Substitutions in a minibinder for tRNA-specific adenosine deaminase

The target was a bacterial tRNA-specific adenosine deaminase: MNKFMQAALKEAQLAQEQGEVPVGAAVFQDGKLIAAAHNLTEQTGDPTAHAELLAIKAALAKLGAKNLMGCELFVTLEPCAMCTGAIHLCKLNRVYFGAYDAKSGACGGSVDLPVSGCFDYKTEVYGSIDEPQCEAILKEFFKDIRKGGKHGAKL

The starting design was a 94-residue minibinder: SPNKVTVTIRPEDGEIKVRVRQEIDDPRYRPERVTAEWKNNLFRVNVFLKETDMPIAQVKARVDPNDPEQIKKIKEKVKELLKKKLPGVEIIVR

Here is the predicted structure of the unmutated complex.
Amino acid sequence: MNKFMQAALKEAQLAQEQGEVPVGAAVFQDGKLIAAAHNLTEQTGDPTAHAELLAIKAALAKLGAKNLMGCELFVTLEPCAMCTGAIHLCKLNRVYFGAYDAKSGACGGSVDLPVSGCFDYKTEVYGSIDEPQCEAILKEFFKDIRKGGKHGAKL
Amino acid sequence: SPNKVTVTIRPEDGEIKVRVRQEIDDPRYRPERVTAEWKNNLFRVNVFLKETDMPIAQVKARVDPNDPEQIKKIKEKVKELLKKKLPGVEIIVR
Repeated sequence: MNKFMQAALKEAQLAQEQGEVPVGAAVFQDGKLIAAAHNLTEQTGDPTAHAELLAIKAALAKLGAKNLMGCELFVTLEPCAMCTGAIHLCKLNRVYFGAYDAKSGACGGSVDLPVSGCFDYKTEVYGSIDEPQCEAILKEFFKDIRKGGKHGAKL
Repeated sequence: SPNKVTVTIRPEDGEIKVRVRQEIDDPRYRPERVTAEWKNNLFRVNVFLKETDMPIAQVKARVDPNDPEQIKKIKEKVKELLKKKLPGVEIIVR
């Protein structure tokens, strides 16, 4: 298991324990953890409170910086269009994600914004890092919802 | 004989069956790790650094299994990627 994705997966586990969709994110600079966060959309009532955005904001604050050049983001689920935009605006060097999101993923799963040419800054984007582990926590979460009387939860 | 990587990409029943075989003659000279899969209608080939298991190259595409031109294009992209990232390795994409 990738040690950087482990930090993101620990955040995803915290989200799961709190009844949030279990997505975690971690920002690193030169291999050092700067900030980590998880999805908080249910607890905050904020549909933009995604793991990536929260981790990015925390990293900017921690570094006292206006961008995240020289930093790398690890996230357990493929970024959506909003977070993909934030990633490029913040000039992250690289983003590594685990599971693809066929519904809302903007890095290949549904659409592929980084390769579209819509961003001036070129963040490198890689998927499938610890994909089985990143998929498993999502499957466990939606399996538990199904046990609560619902069918048709999907990854 | 050199190390060899074979990627088989076969459209079948509205899906793509994809497999990777890495034949390593001498483990001291093994190539970077290659994975390939078709999942959720997304074709993916990944190359990982053997030392860190970090990705260094990827091909990803939504491919219509019933479109021979798209299949041909993805085979060419995979061959180009693997030749570039696995120097000295025999690359077969079929």

All structures and effects on binding were computed from models of the interface, not measured.

The first mutant of the binder combined Asn46Tyr, Phe48His, Gln58Met and Arg62Thr, and computed binding fell sharply. Binder Asn46 and Phe48, on strand 4, had made little contact, but Gln58 on strand 5 and Arg62 in a loop had hydrogen-bonded to the target backbone at Gly127 and Gly109. Methionine cannot make a comparable bond, and threonine was probably too short. No reliable complex emerged, so the starting design remained the template for further substitutions.

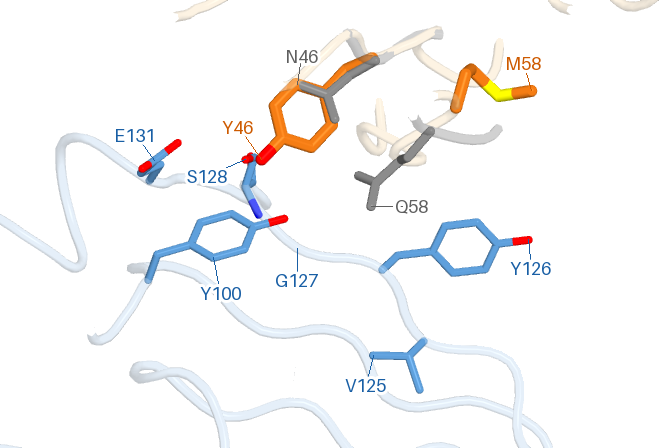
Gln58Met and Asn46Tyr on the earlier pose near target Tyr126, Gly127 and Ser128, with old side chains gray, new ones orange and target residues blue. The close-ups each come from a single predicted structure, whose polar contacts are dashed; some don't hold up in repeat predictions, and the text doesn't count them.

Asn40Asp with Asp53Asn was predicted to strengthen binding. Neither original residue had made steady contact. Now binder Asn53, on strand 5, hydrogen-bonded to target Asp130, the backbone of binder Thr52 bonded to target Asn2, and binder Asp40, in a loop, grazed target Ala102. A neutral amide plausibly suited the target's aspartate better than another negative charge, although neither substitution was tried alone. This mutant became the template.

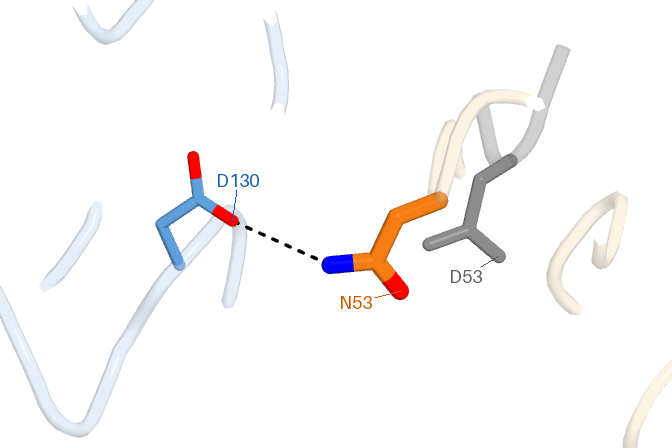
Asp53Asn beside target Asp130.

Arg44Glu, Ile56Tyr, Gln58Ile and Lys60Gln together sent computed binding far down, leaving the binder's placement uncertain. Binder Arg44 on strand 4 and Lys60 on strand 5 had both rested against target Tyr100 while forming salt bridges to target Glu131 and Asp112, respectively. Reversing one charge and removing the other probably spoiled the match to these acids, and isoleucine could not replace the hydrogen bond of binder Gln58.

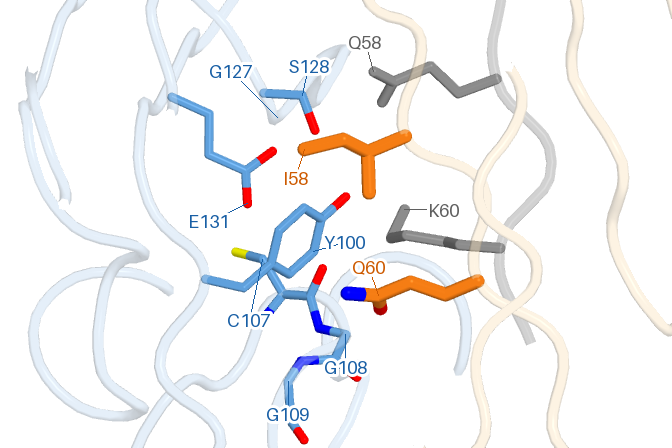
Lys60Gln and Gln58Ile on the earlier pose near target Tyr100, Gly108 and Gly127.

Leu42Thr with Arg44Asn, both on strand 4, was predicted to weaken binding greatly. Binder Leu42 had lain against target Tyr100 and Gly108. No dependable complex was found, but the shorter, polar replacements would presumably cover less of the tyrosine ring and forfeit the salt bridge to target Glu131.

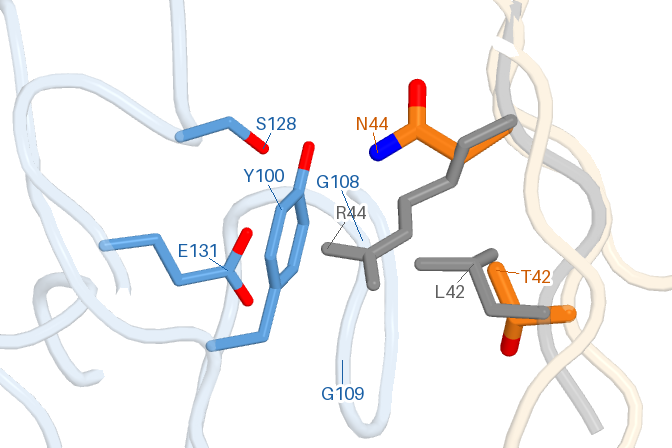
Arg44Asn and Leu42Thr on the earlier pose near target Tyr100, Gly108 and Glu131.

The next mutant carried Leu42Phe, Arg44Phe, Phe48His and Pro55Arg, and computed binding dropped steeply. Binder Pro55, on strand 5, had nestled among target Tyr96, Tyr126 and Ile129, a largely nonpolar site likely to disfavor a long, charged arginine. The phenylalanines may also have crowded target Tyr100. Without a trustworthy bound structure, neither explanation could be checked.

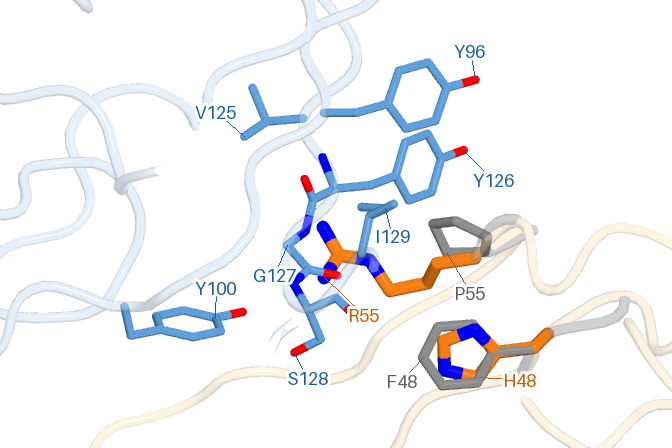
Pro55Arg and Phe48His on the earlier pose near target Tyr96, Tyr126 and Ile129.

With Lys39Met and Met54Lys, computed binding went down sharply and no clear binding mode remained. Binder Lys39, on strand 3, had formed a salt bridge to target Glu135, while binder Met54, on strand 5, had leaned on target Phe74 and Tyr96. The exchange probably mismatched both sites, offering a nonpolar chain to an acid and a charge to an aromatic patch.

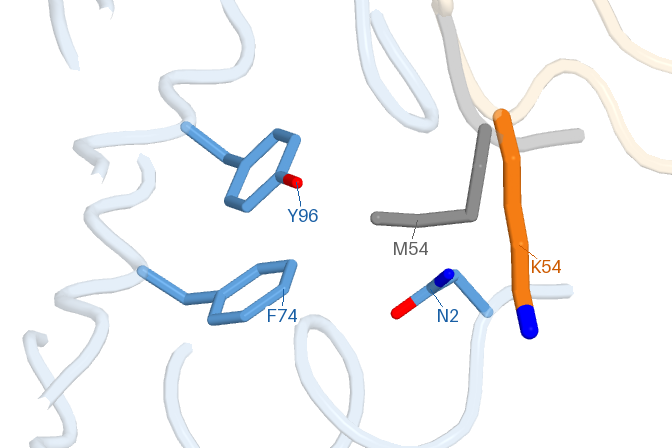
Met54Lys on the earlier pose near target Asn2, Phe74 and Tyr96.

Ser1Met alone was predicted to weaken binding greatly, and the binder could no longer be placed reliably. This terminal residue had made no steady contact with the target, so the contacts did not explain the result. That so peripheral a change could unsettle the prediction was a reason to interpret the other steep losses cautiously.

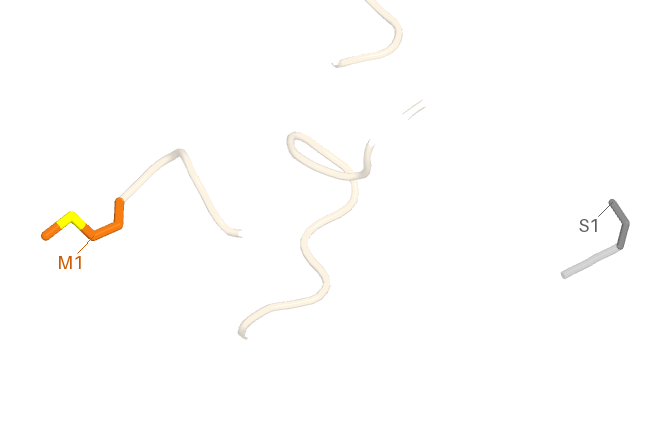
Ser1Met on the earlier pose, with no target residue close enough to be drawn.

Pairing Lys39Met with Lys60Tyr produced a large fall in computed binding and no convincing complex. The two binder lysines had formed salt bridges to target Glu135 and Asp112. Tyrosine might still lie against target Tyr100, but neither replacement carried the positive charge that these acids appeared to favor.

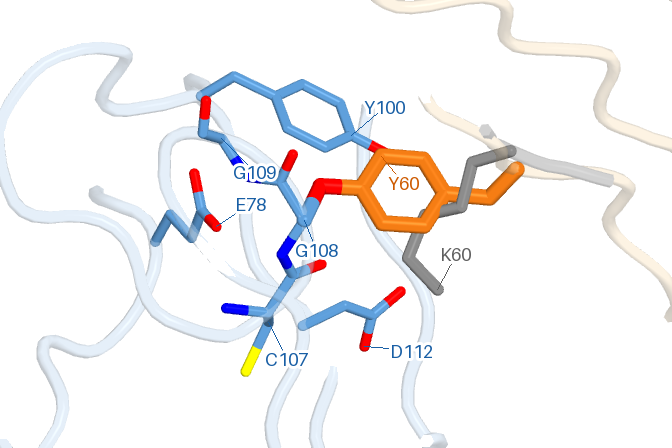
Lys60Tyr near target Tyr100, Gly108 and Asp112.

Arg44Leu by itself drove computed binding far down and left the bound arrangement unresolved. Leucine offered a nonpolar surface for target Tyr100 but could not form the salt bridge to target Glu131. This suggested that arginine's charge and reach mattered, consistent with the losses in mutants carrying glutamate, asparagine or phenylalanine here.

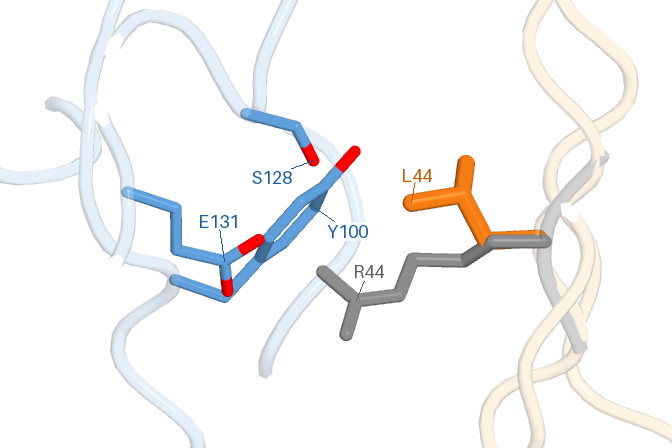
Arg44Leu on the earlier pose near target Tyr100, Ser128 and Glu131.

When Ile16Leu, Pro31Lys, Asn46Ser and Lys73Glu were introduced together, computed binding went up. Binder Asn46 had only brushed target Ser128, and serine made no steady contact. The other positions, on strand 2, in a loop and on helix 1, lacked steady contacts both before and after. The interface thus offered no clear explanation, and all four substitutions passed into the template.

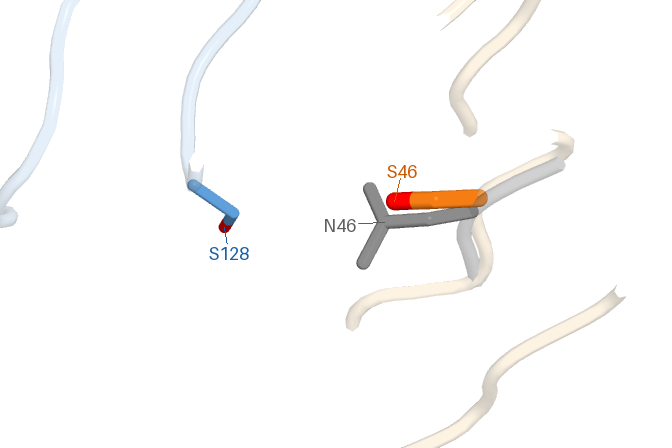
Asn46Ser beside target Ser128.

Glu37Arg, on strand 3, was predicted to strengthen binding greatly. The binder's glutamate had sat close to the like charge of target Glu131. Arginine instead lay along that residue and formed salt bridges to both it and target Glu135, apparently turning repulsion into attraction. Elsewhere, binder Phe48 settled against target Ile129, and binder Asn53 gained packing and a backbone hydrogen bond with target Asn2. This mutant became the template.

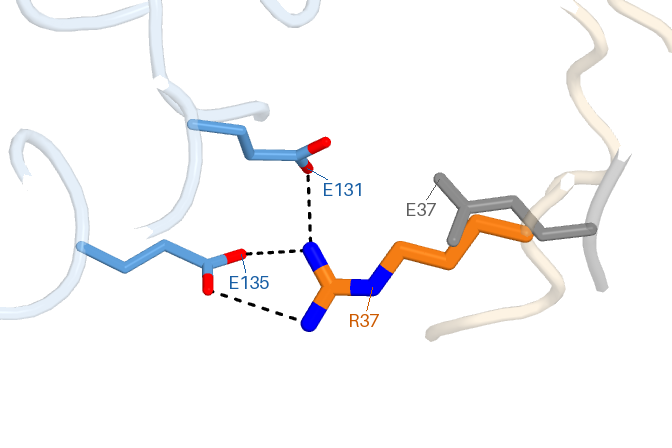
Glu37Arg beside target Glu131 and Glu135.

Asp40Leu with Met54Ser lowered computed binding. Binder Leu40 kept the contact with target Ala102 and also reached target Lys154 and Leu155. Binder Ser54 hydrogen-bonded to target Asn2 but gave up methionine's contacts with target Phe4, Phe74 and Tyr96. Uncovering these rings probably cost more than the new contacts returned, and the template was kept.

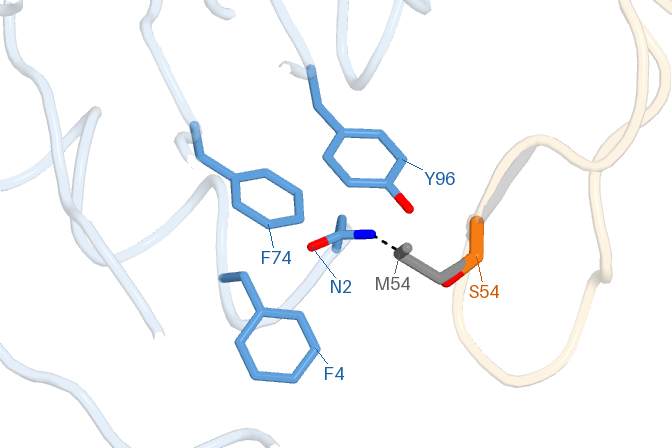
Met54Ser near target Asn2, Phe4, Phe74 and Tyr96.

Arg21Ile with Ser46Pro was predicted to weaken binding substantially. Binder position 21, on strand 2, made no steady contact in either form, and binder Ser46 had merely grazed target Ser128. Yet packing was lost between binder Arg37 and target Glu131, and between binder Lys60 and target Tyr100. Proline lacks the backbone hydrogen used in sheet pairing and may have distorted strand 4 and its neighbors, although its effect was not isolated.

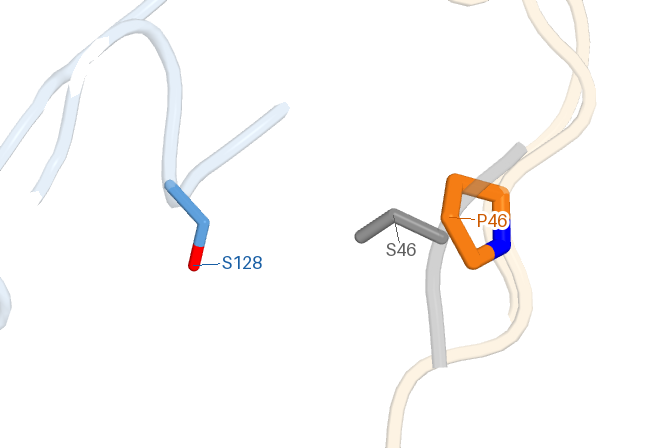
Ser46Pro beside target Ser128.

In the mutant bearing Pro55Phe and Arg62Leu, computed binding fell steeply and the complex became uncertain. Phenylalanine, like arginine earlier, may have been too large for the site among target Tyr96, Tyr126 and Ile129. Leucine also could not supply the hydrogen bonds that binder Arg62 had made to the target backbone at Gly108 and Gly109.

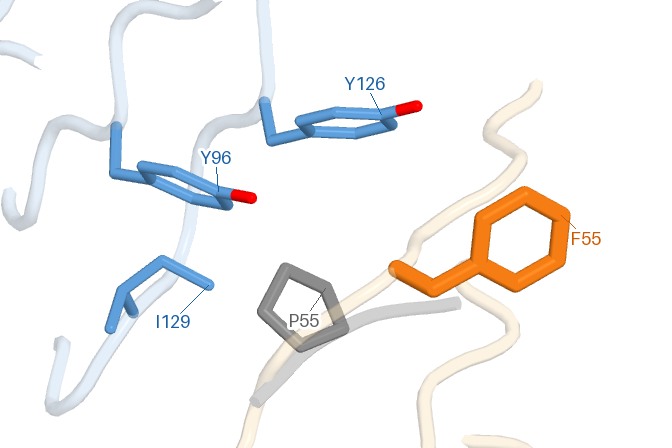
Pro55Phe near target Tyr96, Tyr126 and Ile129.

Arg62Lys left computed binding essentially unchanged. Lysine kept the hydrogen bond to the backbone of target Gly109 while losing that to target Gly108, suggesting that either long, positively charged donor could serve. The template retained arginine.

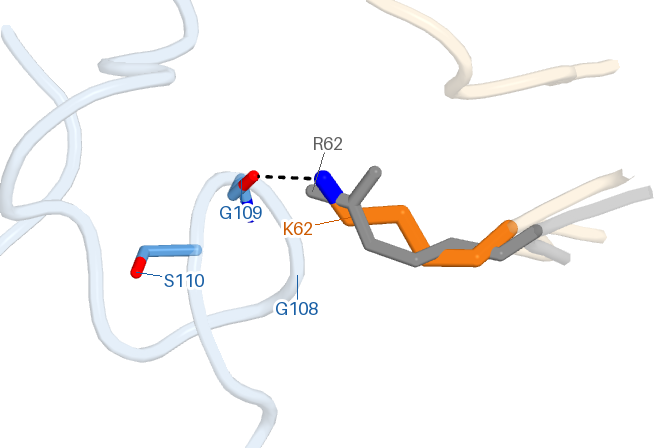
Arg62Lys near target Gly108, Gly109 and Ser110.

Arg37Lys with Gln58Ser was predicted to weaken binding greatly. Binder Lys37 still formed a salt bridge to target Glu131, but no longer lay along it or paired with target Glu135. Binder Ser58 only skimmed target Val125 and Tyr126, and lost the hydrogen bond to target Gly127. Both replacements seemed to lack reach, and either could have dominated the loss.

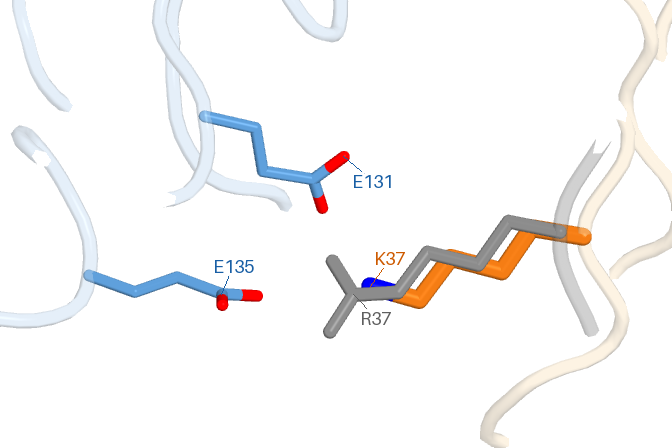
Arg37Lys beside target Glu131 and Glu135.

The best design therefore carried Ile16Leu, Pro31Lys, Glu37Arg, Asn40Asp, Asn46Ser, Asp53Asn and Lys73Glu. Its interface was modelled with confidence, and it was predicted to bind far better than the starting design.

Its sequence was: SPNKVTVTIRPEDGELKVRVRQEIDDPRYRKERVTARWKDNLFRVSVFLKETNMPIAQVKARVDPNDPEQIKEIKEKVKELLKKKLPGVEIIVR

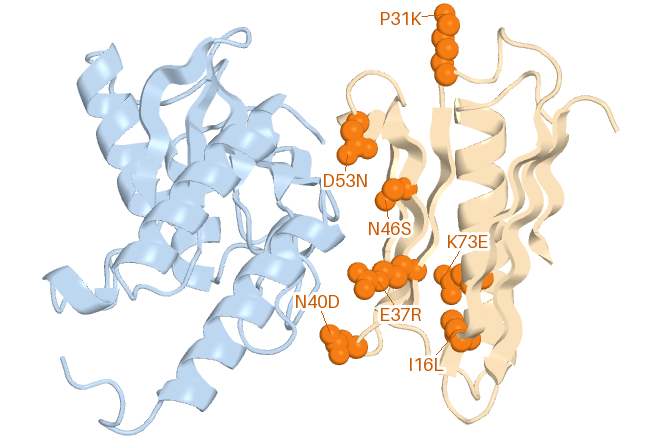
The final complex, with the target pale blue, the binder pale orange and side chains that differ from the start as orange spheres.

The predictions favored a binder that met the target's acids with long, positive side chains: Arg37, Lys39 and Arg44 facing target Glu131 and Glu135, and Lys60 facing target Asp112. The evidence was clearest at binder positions 37 and 44, each changed alone. They also favored nonpolar side chains of modest size on the exposed rings, with binder Leu42 against target Tyr100, binder Met54 against target Phe4, Phe74 and Tyr96, and the compact binder Pro55 among target Tyr96, Tyr126 and Ile129.

Hydrogen bonds completed the preferred interface, from a neutral Asn53 on the binder to target Asp130, and from binder Gln58 and an arginine or lysine at position 62 to the backbone of the target's loops. The predictions disfavored acidic residues near target Glu131 and, judging from combined substitutions, charged or small polar residues on the aromatic patches, bulk at binder position 55, shortened hydrogen-bond donors and proline within strand 4.